# A nanobody against muconolactone delta-isomerase

A methionine sits in a loop of muconolactone delta-isomerase from Cyanophyceae, its flexible, nonpolar side chain flanked by an aspartate and a serine. That loop, with nearby strands and a helix, forms the target site for a 123-residue nanobody.

Target sequence: MQILVIARVKLGIPIEQVLPLITPESVQVWEFYASEQVRQVYYIADMSGAVMLWESESVESVTQELQKLPMVKAGILTCEILPLKSYTGYASLFTQS

Starting binder: EVQLVESGGGLVQPGGSLRLSCAASGFNFDEYPMSWVRQAPGKGLEWVATIYALGNRADYVDSVKGRFTISRDNAKKSLYLQMNSLRAEDTAVYYCAAYNFFGPDDGDPFYYRGQGTLVTVSS

Co-folded model of the target and the binder:
């Protein structure tokens, strides 16, 4: 199933704690992408965070995998995890009632 | 070359107001969250406020909420801090900072801080 992850940056953390994690974070995001666990990644346009679309069997699996992100482990990113269902709101436009 | 130049500091009485400005050059200013950080005498750096790249959202340290307003003008490449109801504990050197949590396009993390402007709140 598809699961949307919204990762947002926690402010007030000293910059010196964040800088060394930026490259390892990108490496781990690439590993998720290359392994087909994450299909799409976007920055939020105001640069407050990022959005990832996961292909996974469960929210629990995604939650465990997100702990591999150095910034999640360090408490710099907080994640909201939203399992998705297919949109069917226009299906009635093509059926008789 | 990236440059951040702060101005507007000075001596002010408690309860007074100041407006700090930061002129930015040498990078794509409108793509970056911008922050004010401060350093009181004999203390470490304290984060004060951040305004996100679109200018529609800002966050503040609790001690300045309701008194300080961060703003930006992307067309002028400028960052501002309106400081009202100033207190003695606001005395510090205030720095403008540019920070990209996701790294710049050239592969290195982008962090830059100006030289600072001194704000003294004293009767």
């Amino acid at each position: 199933m598809q699961i949307l992850v919204i990762a947002r940056v926690k402010l007030g953390i000293p910059i010196e704690q964040v800088l060394p994690l930026i490259t390892p974070e990108s490496v781990q995001v690439w590993e998720f992408y290359a392994s087909e666990q994450v299909r799409q990644v976007y920055y939020i346009a105001d640069m407050s965070g990022a959005v990832m679309l996961w292909e996974s069997e469960s929210v629990e699996s995604v939650t465990q995998e997100l702990q591999k992100l150095p910034m999640v482990k360090a408490g710099i990113l907080t994640c909201e995890i939203l399992p998705l269902k297919s949109y069917t709101g226009y299906a009635s436009l093509f059926t008789q009632s | 070359e990236v440059q951040l130049v702060e101005s507007g500091g000075g001596l002010v009485q408690p309860g007074g107001s100041l407006r700090l400005s930061c002129a930015a050059s040498g990078f794509n200013f409108d793509e970056y969250p911008m922050s004010w950080v401060r350093q009181a005498p004999g203390k470490g750096l304290e984060w004060v406020a951040t305004i996100y790249a679109l200018g529609n959202r800002a966050d503040y340290v609790d001690s300045v909420k309701g008194r300080f307003t961060i703003s930006r003008d992307n067309a002028k490449k400028s960052l501002y801090l309106q400081m009202n109801s100033l207190r003695a504990e606001d005395t510090a050197v205030y720095y403008c900072a540019a920070y990209n949590f996701f790294g710049p396009d050239d592969g290195d993390p982008f962090y830059y801080r100006g030289q600072g402007t001194l704000v003294t709140v004293s009767s």

All structures and binding effects described here are computed rather than measured. Numbering runs sequentially along each chain, not by an antibody scheme, and residues belong to the binder unless marked as the target's. Each trial alters the working design, the best one so far.

## CDR2 and CDR3 around the methionine loop

How would Y52F change the interaction with the target? It is predicted to strengthen it, and the swap is kept. In CDR2, Tyr52 rests against target Asp46 and Ser48; Phe52 holds both and adds target Val9 and Leu11. Shedding the hydroxyl probably lets the ring settle against these nonpolar side chains.

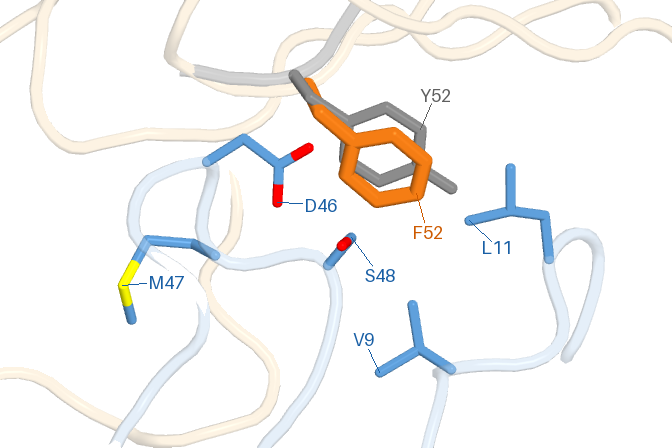
Y52F, with the old side chain gray, the new one orange, and target residues including Val9, Leu11 and Asp46 blue. Dashes in these pictures mark polar contacts in a single prediction; the description keeps to bonds found in a majority of the models.

What do G103P and F110H together mean for binding? Enhanced binding is predicted, and both carry forward. In CDR3, Gly103 only grazes target Ile22, whereas proline packs against it and may stiffen the loop. His110 keeps the phenylalanine's contact with target Ile22 but here misses target Leu19. Neither swap can be credited alone.

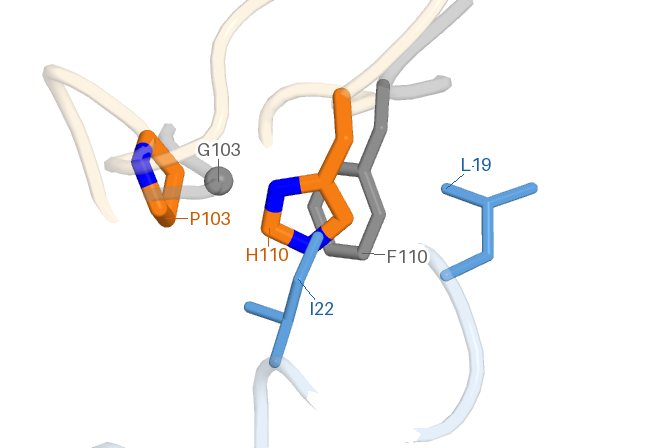
G103P and F110H beside target Leu19 and Ile22.

Suppose N56D, D59T and F102H are introduced: what happens to binding? It is predicted to weaken greatly, with no reliable bound arrangement, so the working design stands. Asn56 and Asp59 merely brush target Asp46 and Leu11, respectively, while Phe102 nestles among target Val9, Tyr43, Met47 and Gly49. A polar histidine in that largely nonpolar spot is a plausible cause.

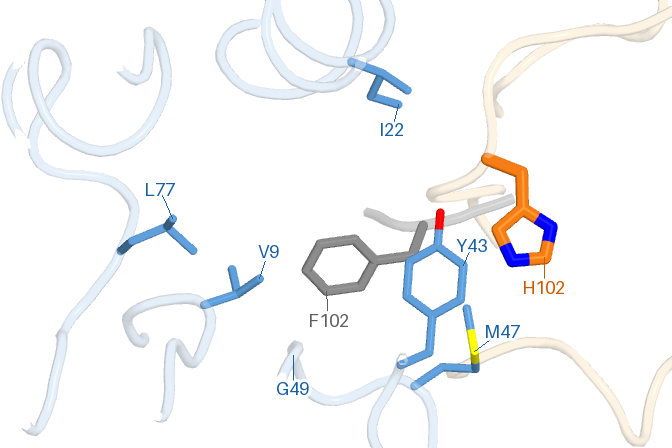
F102H among target Val9, Tyr43, Met47 and Gly49.

## CDR3 and the target helix

Are Y99F and N100S worth making? Probably, yes: a gain in binding is predicted, and both are kept. Tyr99 reaches only target Ile15, but Phe99 lies along target Ile15, Val18, Leu19 and Ile22, a hydrophobic helix face. Position 100 skims target Ile22 and Met47 either way, so the contacts point to Phe99 without proving it responsible.

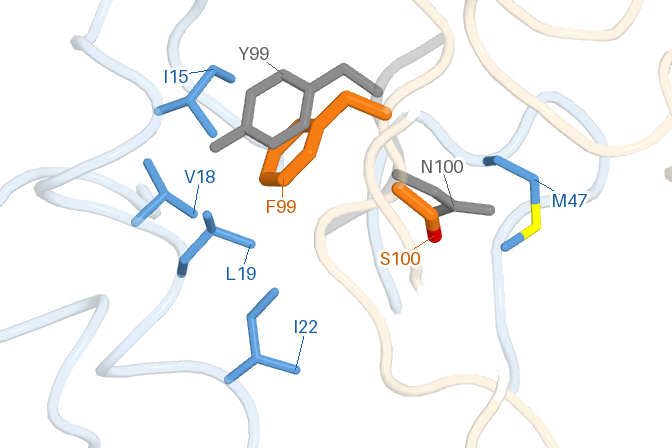
Y99F and N100S with target Ile15, Val18, Leu19, Ile22 and Met47.

Would H110E disrupt binding? No, modelled binding looks undisturbed, though with no gain His110 stays. Histidine leans on target Leu19 and Ile22 in the working design, and glutamate finds no lasting partner. Those contacts apparently contribute little.

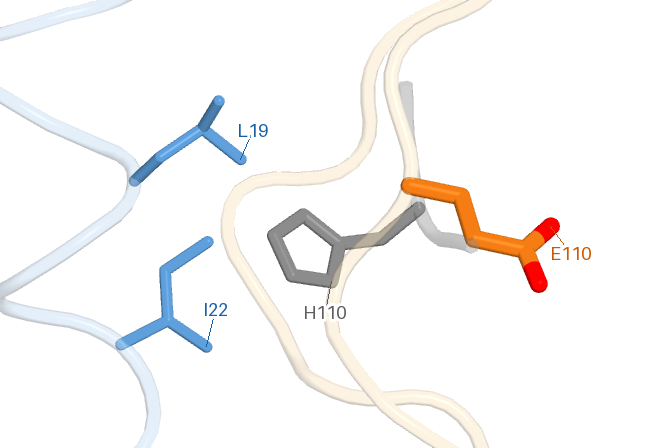
H110E near target Leu19 and Ile22.

Do S100N, P103G and H110F favour binding or disfavour it? They are predicted to disfavour it and are dropped. Asn100 stays as marginal as serine, and Phe110 meets target Leu19 and Ile22 as histidine does. Gly103, however, trades proline's packing on target Ile22 for glancing contacts with that residue and target Tyr43, which may explain the decline.

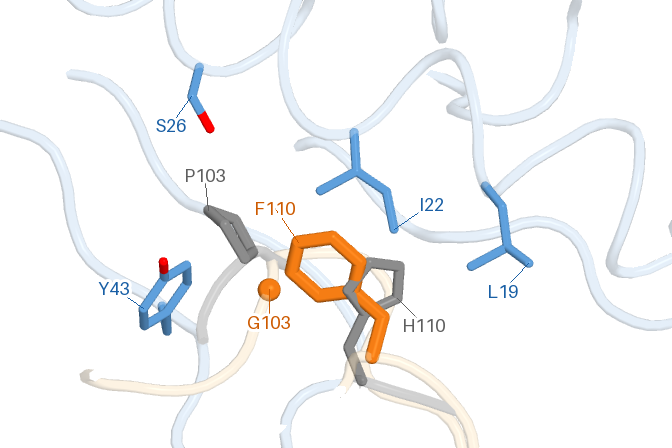
H110F and P103G with target Leu19, Ile22, Ser26 and Tyr43.

How would F52Y, F99Y and H110L change the interaction? They are predicted to weaken it sharply, and none is kept. Tyr52 loses target Val9 and Leu11, Tyr99 retains only target Ile15, and Leu110 only target Ile22. New packing of Asp59 on target Leu11 and a backbone hydrogen bond between Pro103 and target Tyr43 do not compensate. The restored hydroxyls are probably costly to bury against hydrocarbon.

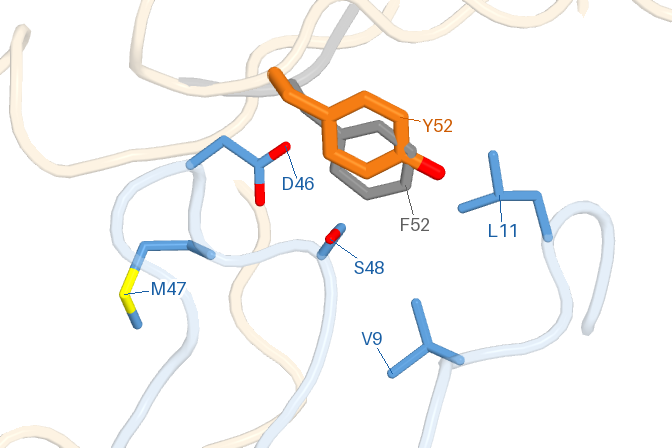
F52Y beside target Val9, Leu11, Asp46 and Ser48.

What is the binding consequence of P33L, F99K and F101Y? Much reduced binding is predicted, so all are discarded. In CDR1, Leu33 touches target Met47 as proline does. Tyr101 keeps target Val9, Val18 and Ile76 and adds a hydrogen bond to the backbone of target Lys10. Suspicion falls on Lys99, which brings a charge to the hydrophobic helix face and holds only target Ile15.

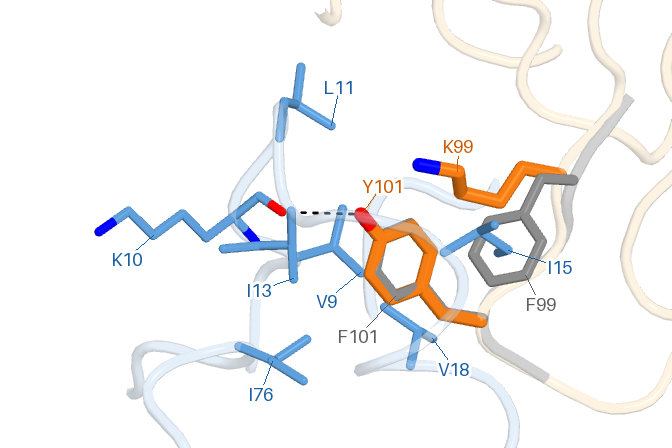
F101Y and F99K with target Val9, Lys10, Ile15, Val18 and Ile76.

## Polar contacts and the neighbouring rings

Suppose N56D, P103N and P104L are introduced: how does binding respond? It is expected to improve, and all three join the working design. Asn103 exchanges proline's packing on target Ile22 for a hydrogen bond to target Ser26 and a backbone hydrogen bond to target Tyr43. Leu104 brushes target Met47, where proline had no stable contact. These gains may outweigh the change at position 56, where a hydrogen bond to target Asp46 gives way to contact between like charges.

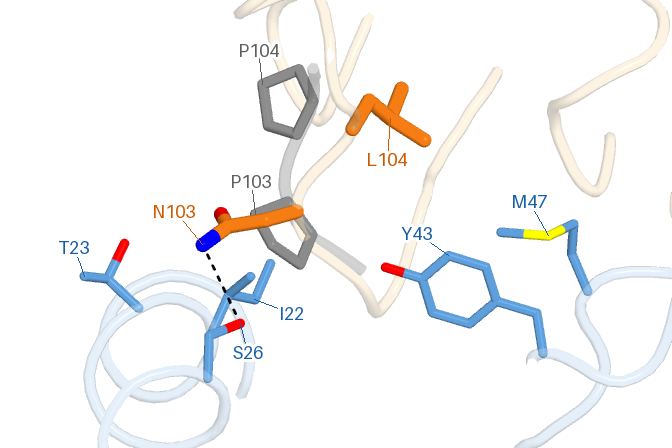
P103N and P104L near target Ile22, Ser26, Tyr43 and Met47.

Are F52H and N103E worth making? Probably not: predicted binding falls steeply, no dependable complex emerges, and both are dropped. Histidine adds polarity where Phe52 meets target Val9 and Leu11, while glutamate puts a longer, charged side chain where Asn103 bonds to target Ser26. Either could be responsible.

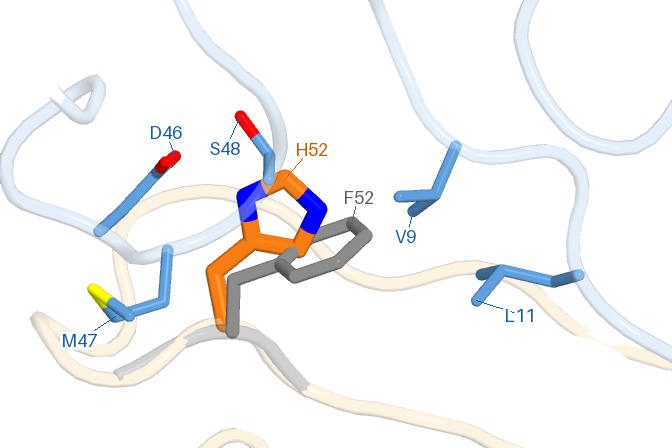
F52H laid onto the earlier design's pose, near target Val9, Leu11 and Asp46.

Would A53M and F102I disrupt binding? Yes, severely in the prediction, which cannot place the binder with confidence; neither is kept. Ala53 sits against target Asp46 and Met47, bonding backbone to backbone with the former, so methionine may crowd the loop. Branched isoleucine may also fit poorly where the flat Phe102 ring meets target Tyr43 and Gly49.

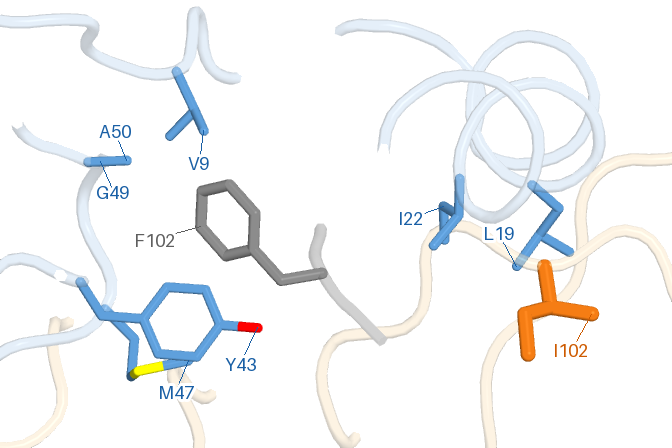
F102I laid onto the earlier design's pose, among target Val9, Tyr43, Met47 and Gly49.

Do F52M, D56H and N103I favour binding or disfavour it? They strongly disfavour computed binding and are set aside. Met52 loses target Val9, His56 leaves target Asp46, and His110 slips off target Ile22. Ile103 packs against target Ile22, Thr23 and Ser26 and keeps the backbone bond to target Tyr43, but its side chain cannot hydrogen-bond to the serine. The added packing seems unable to repay these losses.

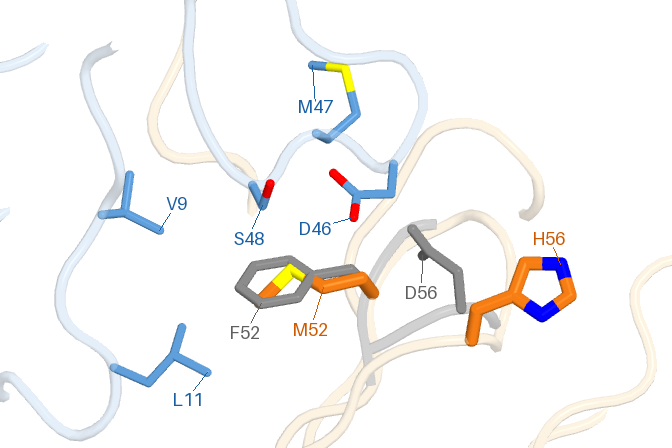
F52M and D56H with target Val9, Leu11, Asp46 and Ser48.

How would D59I and N103L change the interaction? They are predicted to weaken it greatly, leaving the binder's placement uncertain, and are rejected. Asp59 has only slight contact with target Leu11. Leucine lacks the amide that suits Asn103 to target Ser26, a possible cause, though the swaps cannot be separated.

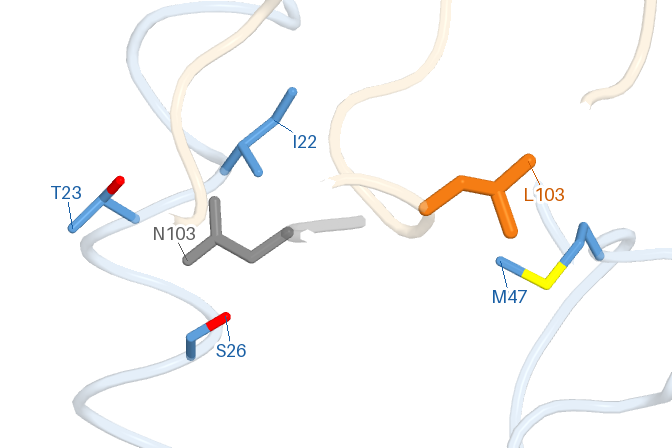
N103L laid onto the earlier design's pose, beside target Ile22, Thr23 and Ser26.

## The hydrophobic patch between strand and helix

What does F101Y mean for binding? Essentially unaltered binding is predicted, so Phe101 stays. Both rings contact target Val9, Leu11, Val18 and Ile76. This position seems to have room for a hydroxyl without profiting from it.

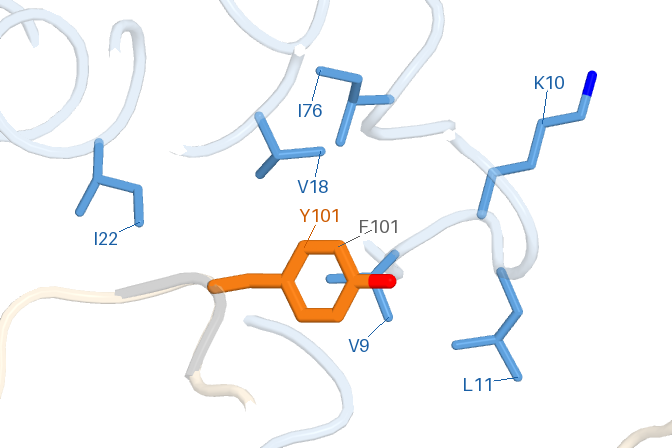
F101Y among target Val9, Leu11, Val18 and Ile76.

Suppose A53Y, F101M and F102P are introduced: what becomes of binding? It is expected to weaken drastically, with no convincing complex, and the working design stands. Tyrosine adds bulk where Ala53 hugs target Asp46 and Met47, two rings around target Val9 disappear, and proline constrains the CDR3 backbone. Any of these could spoil the fit.

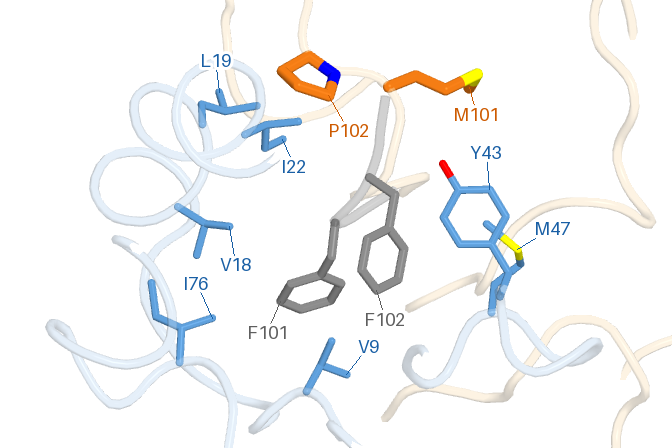
F102P and F101M laid onto the earlier design's pose, with target Val9, Val18, Tyr43 and Met47.

Are L54F and F101I worth making? Probably not: binding is predicted to fall, and neither carries forward. Phe54 keeps leucine's contacts with target Ala45 and Asp46. Ile101 trades target Leu11 and Ile76 for target Met71 and Leu77, while Phe52, Ala53 and Asp56 each lose some packing. Together the swaps may unsettle CDR2.

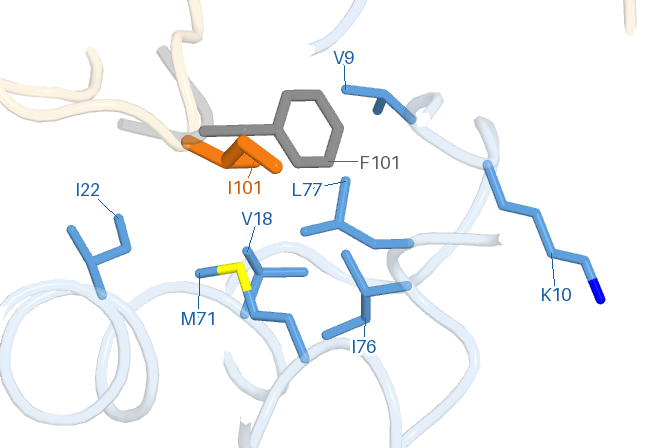
F101I with target Val9, Val18, Met71, Ile76 and Leu77.

## Around target Asp46 and across to the helix

Would P33L and D56N disrupt binding? No, predicted binding is about the same, and the working design is retained. Leu33 meets target Met47 just as proline does. Asn56 replaces the like-charge pairing with a hydrogen bond to target Asp46, while Phe101 loses target Leu11. Relieving the repulsion brings no evident net benefit in this pair.

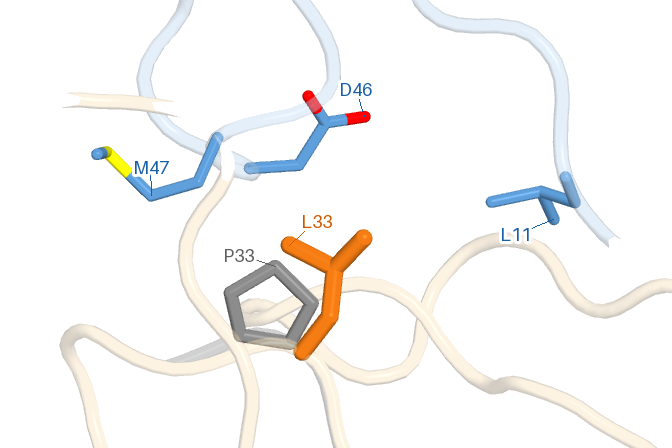
P33L near target Leu11, Asp46 and Met47.

Do E31D and L54I favour binding or disfavour it? They are predicted to disfavour it heavily and are dropped. Either acid at CDR1 position 31 only grazes target Met47. Ile54 keeps target Asp46 but loses target Ala45, Ala53 loses target Met47, and Asp56 parts from target Asp46. Isoleucine branches closer to the backbone than leucine, which may shift CDR2 away from the loop, although E31D could contribute.

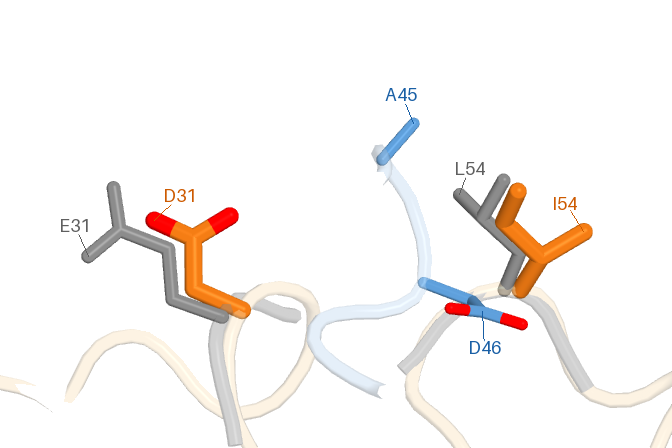
L54I and E31D with target Ala45 and Asp46.

How would D56N and F99H change the interaction? They are predicted to weaken it greatly, and neither is kept. Asn56 scarcely reaches target Asp46, and His99 gives up target Val18, Leu19 and Ile22, holding only target Ile15. Tyr111 picks up target Leu19, but Phe101 loses target Ile76. Since D56N is tolerated alongside P33L, the polar ring at position 99 is the likelier cause.

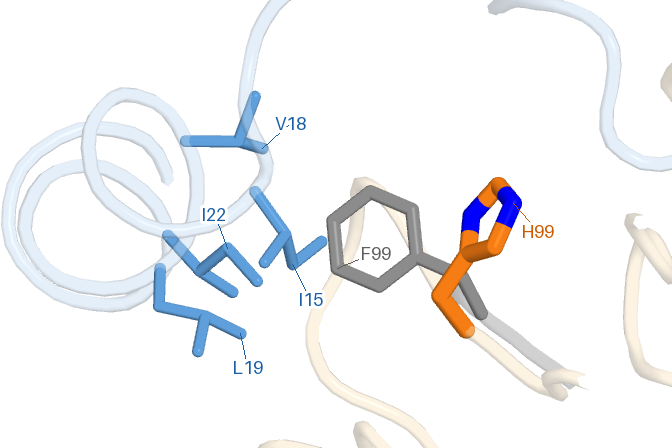
F99H against target Ile15, Val18, Leu19 and Ile22.

## The whole interface

The best design comes from the N56D, P103N and P104L trial. It differs from the start by Y52F, N56D, Y99F, N100S, G103N, P104L and F110H, and is predicted to bind far better, with a confidently modelled interface.

Final binder: EVQLVESGGGLVQPGGSLRLSCAASGFNFDEYPMSWVRQAPGKGLEWVATIFALGDRADYVDSVKGRFTISRDNAKKSLYLQMNSLRAEDTAVYYCAAFSFFNLDDGDPHYYRGQGTLVTVSS

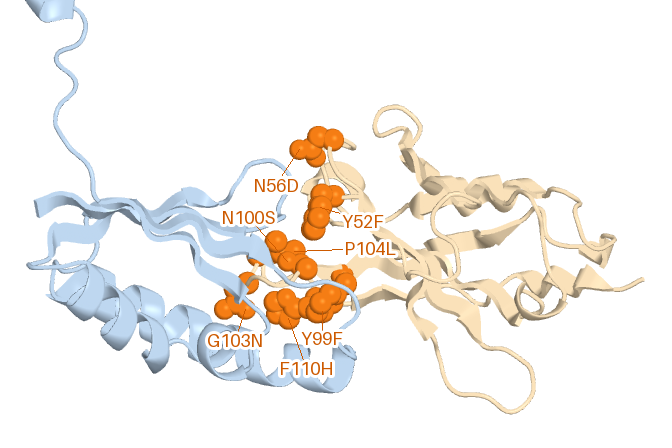
The final complex, with the target pale blue, the binder pale orange and side chains that differ from the start as orange spheres.

The predictions favour a core of nonpolar rings: Phe52 against target Val9 and Leu11, Phe99 along the helix face, phenylalanine or tyrosine at 101, and Phe102 beside target Tyr43 and Met47. Around it they favour a small Ala53 and a leucine at 54 against the target's Asp46 loop, and Asn103 hydrogen-bonding to target Ser26 and Tyr43. Position 110 appears more forgiving, as do 33 and 56.

They argue against tyrosine or histidine at 52 and 99, lysine at 99, bulk at 53, isoleucine at 54, losing Phe102, and replacing Asn103 with leucine, isoleucine or glutamate. Most of these cautions rest on combined swaps; the cleanest evidence for a predicted gain is phenylalanine in place of tyrosine at 52.